# Fitting a nanobody to the helices of a cytochrome c

A helical surface that mixes charged, amide and nonpolar side chains poses a chemical problem: a binder must cover the greasy patches without stranding polar groups away from water. The target here, a cytochrome c from Campylobacterota, offers such a surface to a nanobody. Every structure and binding outcome below is computed, and none is measured.

Target sequence: MKKVIVGLFTLGALALTVHAYDKVERKHDMQMMESAMAQIQKGILSNNDKMALQGAANLKEISNKIEIPQNKAEMDYKPKYAKKIAKDIIKQIDKIEDKIEDGKLHSATASYAEILNKCISCHTKIRAWNY

Starting nanobody: EVQLQASGGGLVQPGGSLRLSCAASGIIFSDYSMSWYRQAPGKQREVVATITTQLLTNYQDSVEGRFTISRDMAKNTVYLQMNSLKPEDTAVYFCNALNVYNLSRNYWGQGTQVTVSS

Predicted starting complex, target first:
């Protein structure tokens, strides 16, 4: 019996079988966030709305799943602060999407810069894992 | 049709070595971050190693120094070299492909059994 790969998005099964969000998964997701940020930048600089919007969607998906570990040995963390930063990043992603759809590239770039500022703020306050 | 074909598993003694391969078809391989996961009987599936499109690697603490992930762009294949194998490494090993430009494109292979036993 062949498995339907694309039509049966197994998100629910993965969500039910996912172990605790571990260090390797977090490091990989941070690397994927860099790829998403680069995709947004490339889309904006190329006037390619599809590319920018897909990068924004990718960044939002990762930002929603990032969890700060309960194990303090992994990083010096402030979980309430980290949650606030993630929420602020998602707000700026929504603005990027709106501004791209409205053809307002300068405003989209401003929101992109704010996301970068939030990344830096989190890293300087919560010691980033060896990148 | 996307296919990830994992192979290279088998039975080995503690301290032995195996090299797993995962050949990908139906994807633009250079767009995908590749990972190896494993699942031991009665345990949850866990990530073992990842390698990004930029060749950045991450390893689970229990395998770092013993396992090496690599990829061959010409063969559309990701590898896991497993040295100094321990009974705790016994599991089904799965490869995973995740499109770095579209995270909804996330594919799994059927796995290959690795058994480390006397």
């Amino acid at each position: 019996m062949k498995k339907v790969i694309v039509g049966l998005f197994t998100l629910g099964a993965l969500a039910l079988t996912v172990h605790a969000y571990d260090k390797v998964e977090r490091k990989h997701d941070m690397q994927m966030m860099e790829s998403a940020m680069a995709q947004i930048q490339k889309g904006i600089l190329s006037n390619n709305d599809k590319m920018a919007l897909q990068g924004a969607a990718n960044l939002k998906e990762i930002s929603n799943k990032i969890e700060i570990p309960q194990n303090k040995a992994e990083m010096d963390y402030k979980p309430k602060y980290a949650k606030k930063i993630a929420k602020d990043i998602i707000k700026q992603i929504d603005k990027i999407e709106d501004k791209i759809e409205d053809g307002k590239l300068h405003s989209a770039t401003a929101s992109y810069a704010e996301i970068l500022n939030k990344c830096i703020s989190c890293h300087t306050k919560i010691r980033a894992w060896n990148y | 049709e996307v296919q990830l074909q994992a192979s290279g598993g088998g039975l080995v003694q503690p301290g032995g070595s195996l090299r797993l391969s995962c050949a990908a078809s139906g994807i633009i391989f250079s767009d995908y971050s590749m990972s190896w996961y494993r699942q031991a009987p009665g345990k949850q599936r866990e990530v073992v190693a990842t390698i990004t499109t930029q060749l950045l690697t991450n390893y689970q603490d229990s395998v770092e120094g013993r396992f090496t992930i690599s990829r061959d762009m010409a063969k559309n294949t990701v590898y896991l070299q497993m040295n100094s194998l321990k009974p705790e490494d016994t599991a089904v090993y799965f490869c995973n492909a995740l499109n770095v430009y579209n995270l909804s494109r996330n594919y799994w292979g059927q796995g290959t059994q690795v058994t480390v036993s006397s």

Numbering runs sequentially along each chain, without an antibody scheme. The starting design is the first lead, and a variant's substitutions carry forward only if it displaces the current lead.

## S33A and V100F

According to the prediction, this variant binds far worse than the current lead. In the lead, CDR1's Ser33 hydrogen-bonds to target His28 and CDR3's Val100 rests on target Met32. The variant has no reliable pose, so the missing hydroxyl and added bulk are only suspects.

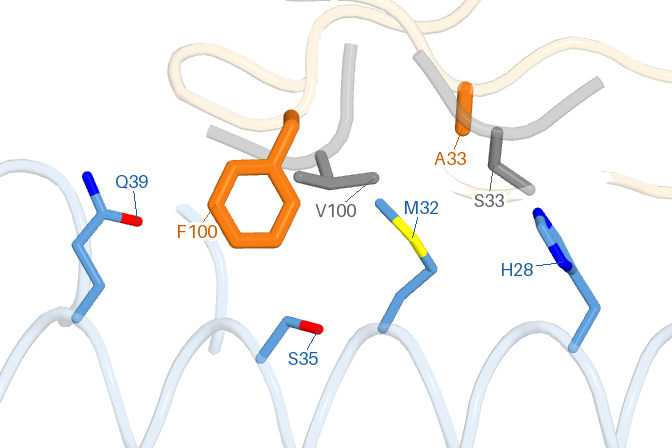
V100F and S33A near target His28 and Met32, with old side chains gray, new ones orange and target residues blue. The close-ups each come from a single predicted structure, whose polar contacts are dashed; the discussion ignores those that don't recur across predictions.

## S33N, V100I and Y101F

Predicted binding deteriorates after these substitutions. Binder Asn33 still hydrogen-bonds to target His28, and Ile100 still meets target Met32. In CDR3, Phe101 keeps tyrosine's backbone bond to target Asn58 but loses both the bond and the packing with target Gln39, a possible cost.

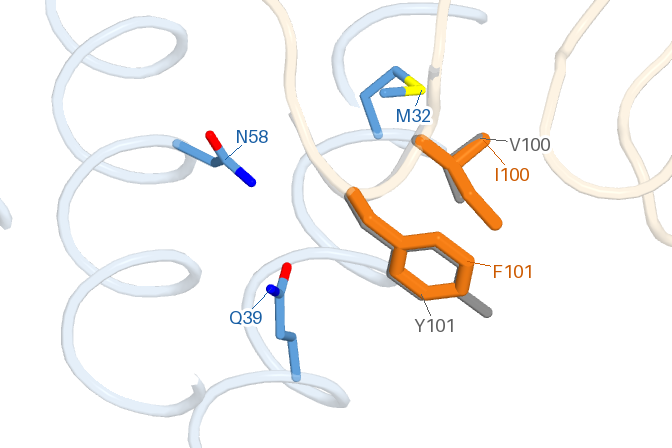
Y101F and V100I with target Met32, Gln39 and Asn58.

## T52D and N102H

Relative to the current lead, modelled binding weakens. CDR2's Thr52 lies against target Gln31, which the charged Asp52 hardly reaches. CDR3's His102 preserves contact with target Gln54, but neighbouring Tyr101 loses its backbone bond to target Gln39.

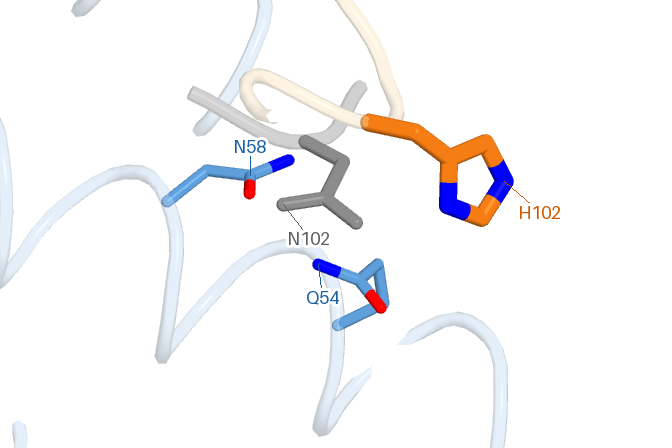
N102H with target Gln54 and Asn58.

## T52I, L98Y and S104G

Computed affinity turns out much lower. In the lead, Thr52 touches target Gln31, CDR3's Leu98 touches target Met32, and Ser104 has no steady partner. Tyrosine might crowd the methionine, but no dependable pose emerges to test that idea.

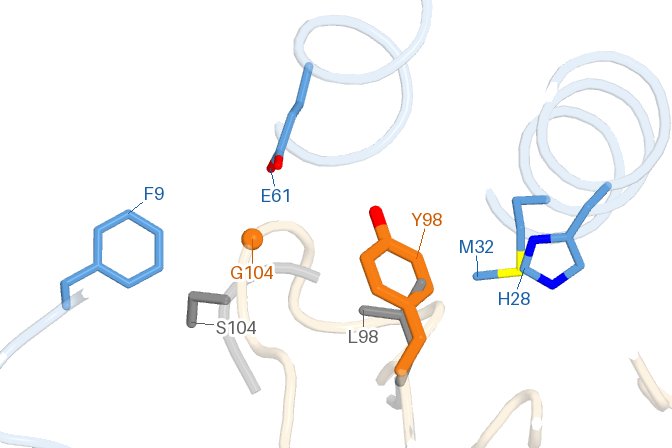
L98Y and S104G, overlaid on the earlier pose, with target His28, Met32 and Glu61.

## L56W, N58P and N99F

Here the substitutions lower predicted binding, and the pose shifts. In CDR2, Trp56 inherits leucine's contact with target Gln31, while Pro58 trades asparagine's hydrogen bond to that residue for packing on target Val24 and Lys27. CDR3's Phe99, like the asparagine before it, only grazes target Met32.

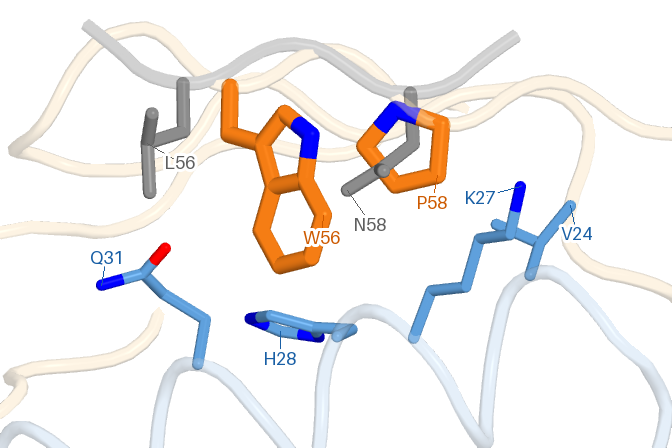
N58P and L56W with target Val24, Lys27, His28 and Gln31.

## T50P, N58L and Y101T

The prediction has this variant binding better, and it becomes the current lead. CDR2's Pro50 keeps threonine's contact with target His28 and adds Val24. Leu58 gives up the hydrogen bond to target Gln31 to lie against Lys27 and His28. Thr101 loses tyrosine's packing on target Gln39 but retains both backbone bonds.

Elsewhere, binder Asn102 gains a hydrogen bond to target Gln54, while Thr52 loses its packing on target Gln31 and Leu103 its packing on target Glu61. Better nonpolar coverage around His28 may explain the gain, though no substitution is isolated.

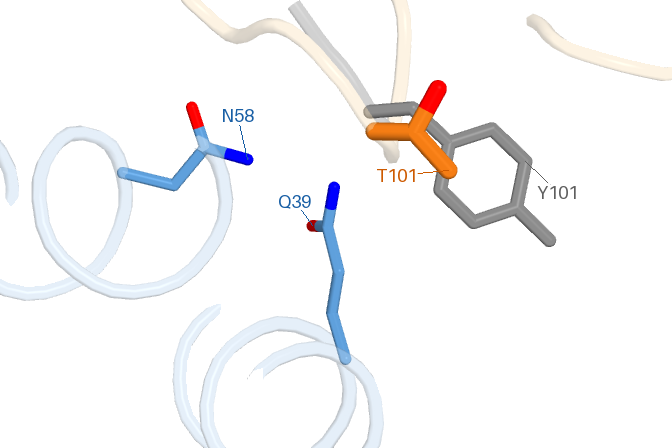
Y101T with target Gln39 and Asn58.

## S33K, T101I and L103V

Binding is expected to deteriorate sharply, and the nanobody docks differently. Lys33 loses serine's bond to target His28 and sits near target Lys65, a like charge. Ile101 and CDR3's Val103 abandon the backbone bonds around target Asn58, and Leu103's contact with target Ile62 disappears. Both end up by target Asn64.

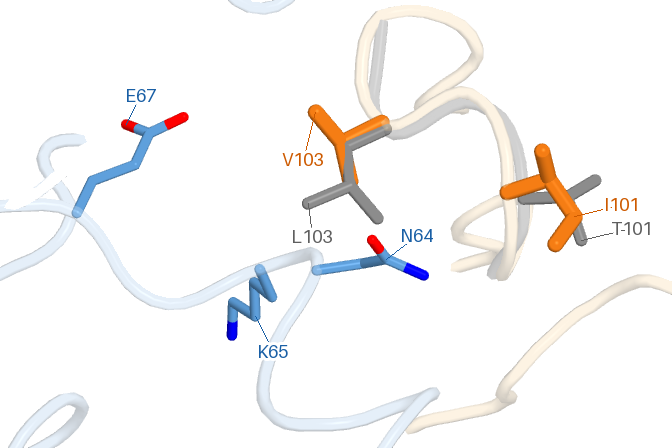
L103V and T101I with target Asn64, Lys65 and Glu67, the old binder overlaid on the new pose.

## L58V, T101V and S104G

Against the current lead, predicted binding falls steeply, with a shifted pose. The shorter Val58 touches target Val24 and Lys27 but no longer His28. Val101 loses the backbone bond to target Gln39, and Gly104 loses serine's faint contact with target Glu61. Both ends of the interface seem to loosen.

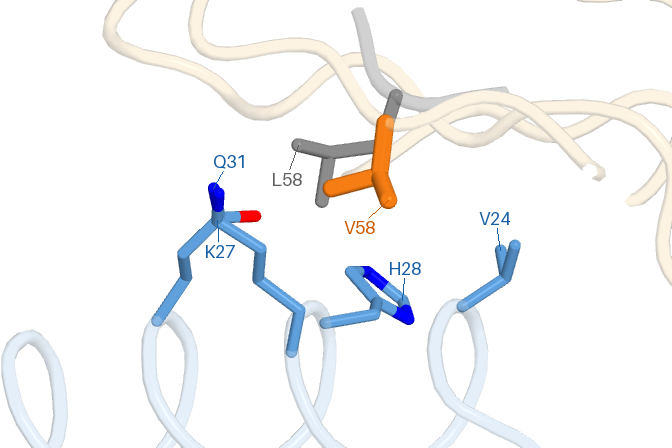
L58V with target Val24, Lys27, His28 and Gln31.

## L103W and S104W

Modelled affinity comes out lower. In a different pose, Trp103 meets target Ile68 instead of Asn58 and Ile62, and Trp104 finds no steady partner. Two adjacent indoles may be too much for the original arrangement.

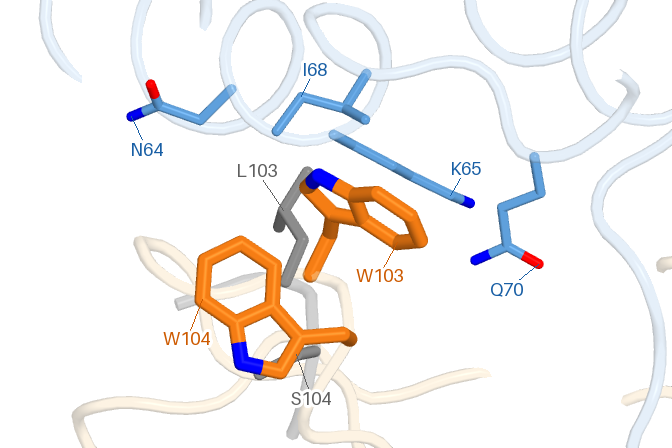
L103W and S104W with target Asn64, Lys65, Ile68 and Gln70, the old binder overlaid on the new pose.

## L58W and L103F

Here the pair raises predicted binding and becomes the current lead. Trp58 keeps leucine's contacts with target Lys27 and His28 and extends to Gln31. Phe103 retains the backbone bond to target Asn58 and the packing on Asn58 and Ile62, and also reaches Met32. Binder Val100 gains a backbone bond to target Ser35.

Flat rings can cover both nonpolar residues and the carbon stems of polar ones. That plausibly helps at each position, although their separate contributions are unknown.

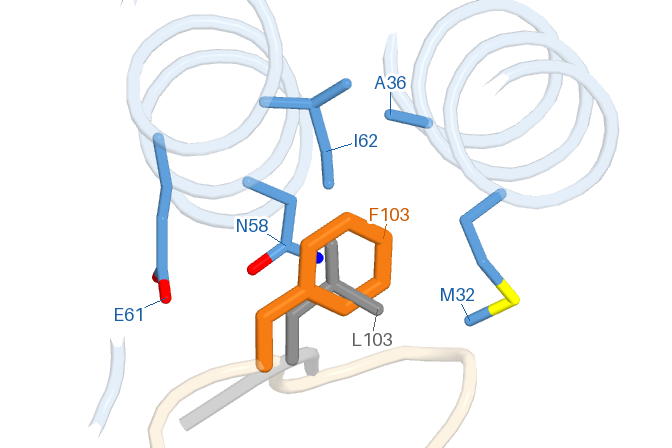
L103F with target Met32, Ala36, Asn58, Glu61 and Ile62.

## S33W, V100R and N102I

By the prediction, this variant binds much more weakly, and it has no trustworthy pose. It removes the side chains that hydrogen-bond to target His28 and Gln54, and swaps the valine beside target Met32 for a long, charged arginine. Any of these could be responsible.

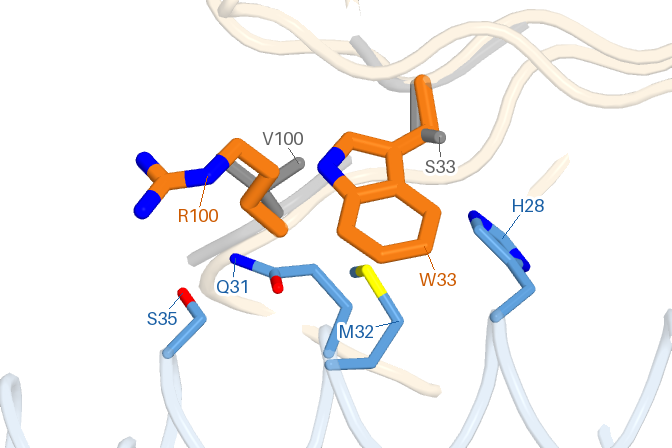
S33W and V100R, overlaid on the earlier pose, with target His28, Gln31, Met32 and Ser35.

## P50S and F103Y

Computed binding declines, and the pose changes. Ser50 hydrogen-bonds to target His28 but loses proline's contact with Val24. Tyr103 leaves target Met32, Asn58 and Ile62 for Ile68, perhaps because its hydroxyl fits poorly where phenylalanine sits.

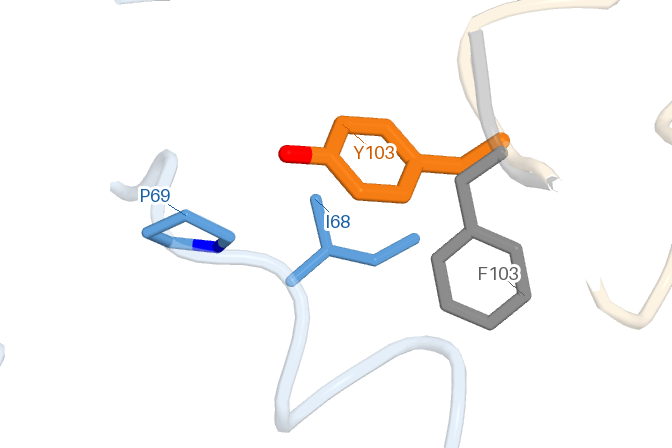
F103Y with target Ile68 and Pro69, the old binder overlaid on the new pose.

## P50T and F103A

Compared with the current lead, expected binding weakens, again in a different pose. Thr50 hydrogen-bonds to target His28 and touches Met32, but misses Val24. Ala103 loses all of phenylalanine's contacts and merely brushes target Asn64. The new hydrogen bond apparently does not compensate.

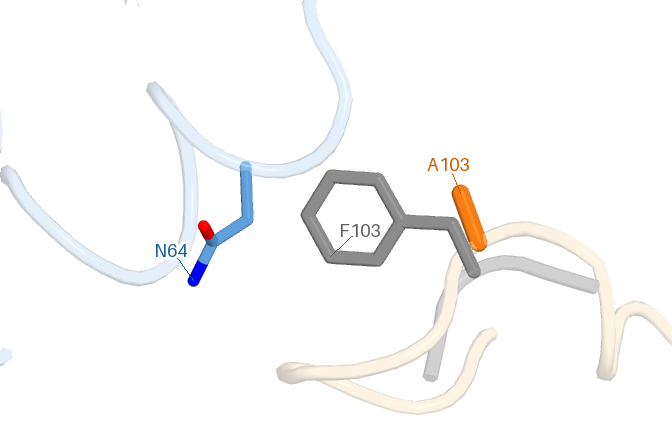
F103A with target Asn64, the old binder overlaid on the new pose.

## W58I, T101Y and F103A

Predicted affinity turns out far lower. Ile58 exchanges target Gln31 for Val24, and Tyr101 keeps both backbone bonds. Ala103 holds on to target Asn58 and touches Glu61, but no longer reaches Met32 or Ile62. Binder Val100 loses its bond to target Ser35, while framework Tyr37 gains one to target Glu25. Losing both rings' coverage is a plausible cause.

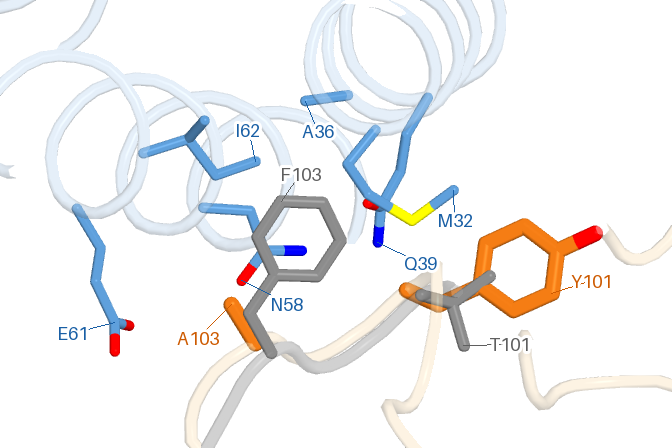
F103A and T101Y with target Met32, Gln39, Asn58 and Ile62.

## T101R, N102D and F103W

These substitutions greatly reduce modelled binding. Arg101 preserves the backbone bonds, but Asp102 loses asparagine's hydrogen bond to target Gln54. Trp103 touches target Asn58, Glu61 and Ile62, yet lacks phenylalanine's Met32 contact and backbone bond. Binder Leu56 also slips off target Gln31, and Val100 loses its bond to target Ser35, suggesting a less snug fit overall.

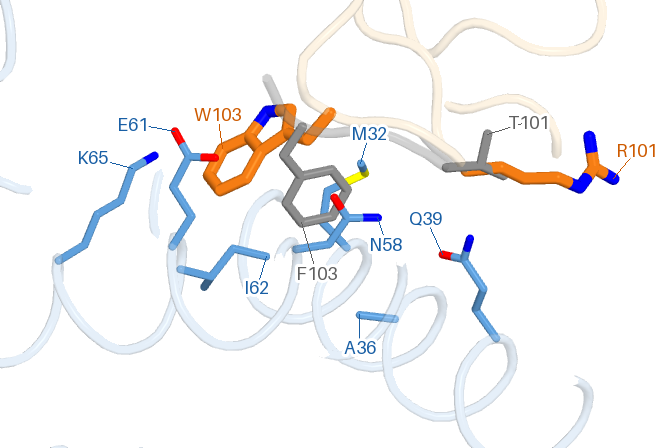
F103W and T101R with target Met32, Gln39, Asn58, Glu61 and Ile62.

## T52H, Y59I and F103M

According to the prediction, binding is far worse. CDR2's Thr52 and Tyr59 only skim the target in the lead, whereas Phe103 is well engaged. Flexible methionine may replace that ring poorly, but without a credible pose the contacts cannot explain the result.

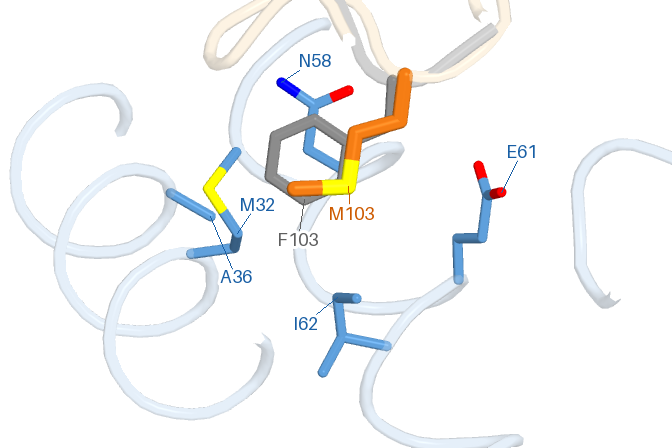
F103M, overlaid on the earlier pose, with target Met32, Asn58 and Ile62.

## P50T, W58I and T101Y

Predicted binding deteriorates. Thr50 keeps target His28 but loses Val24, Ile58 picks up target Val24 but loses Gln31, and Tyr101 maintains the backbone bonds. Nearby, binder Gln44 loses its packing on target Val18, and Gln60 its hydrogen bond to target Asp22. Phe103 remains, so it alone does not preserve the lead's predicted binding.

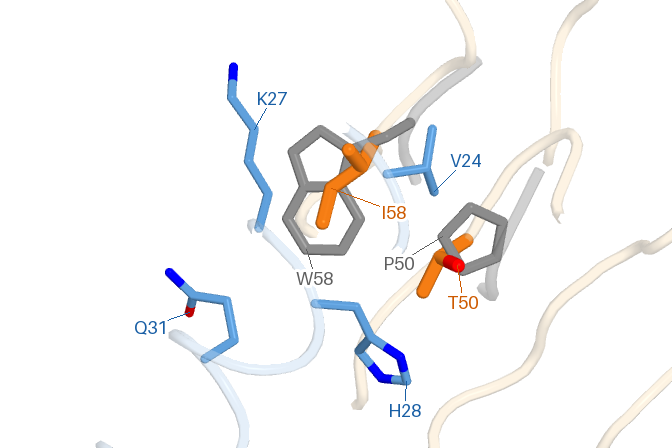
W58I and P50T with target Val24, Lys27, His28 and Gln31.

## The resulting design

The best design overall carries T50P, N58W, Y101T and L103F. It is predicted to bind better than the start, with moderate confidence in its interface.

Final sequence: EVQLQASGGGLVQPGGSLRLSCAASGIIFSDYSMSWYRQAPGKQREVVAPITTQLLTWYQDSVEGRFTISRDMAKNTVYLQMNSLKPEDTAVYFCNALNVTNFSRNYWGQGTQVTVSS

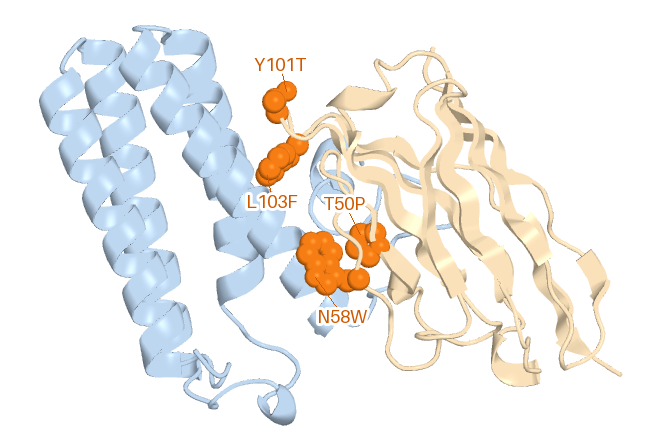
The final complex, target pale blue and binder pale orange, with side chains that differ from the start as orange spheres.

## What this target asks of a binder

The predictions favor nonpolar coverage of two neighbouring patches. Binder Pro50 and a broad ring at 58 cover target Val24, Lys27, His28 and Gln31. Binder Leu98, Val100 and Phe103 gather around target Met32, with the phenylalanine also reaching Ile62.

They also favor compact polar partners: binder Ser33 for target His28, and Asn102 for target Gln54. Binder positions 100, 101 and 103 supply backbone bonds to target Ser35, Gln39 and Asn58. Threonine serves at 101, although other side chains can preserve those bonds. At the edge, the binder's Gln60 and Asp61 pair with target Asp22 and Lys23.

The models discourage bulk at binder positions 33, 98 and 100, added charges, smaller residues at 58, and replacing Phe103 with alanine, methionine or a larger ring. Because every variant combines substitutions, these preferences are inferences from combinations.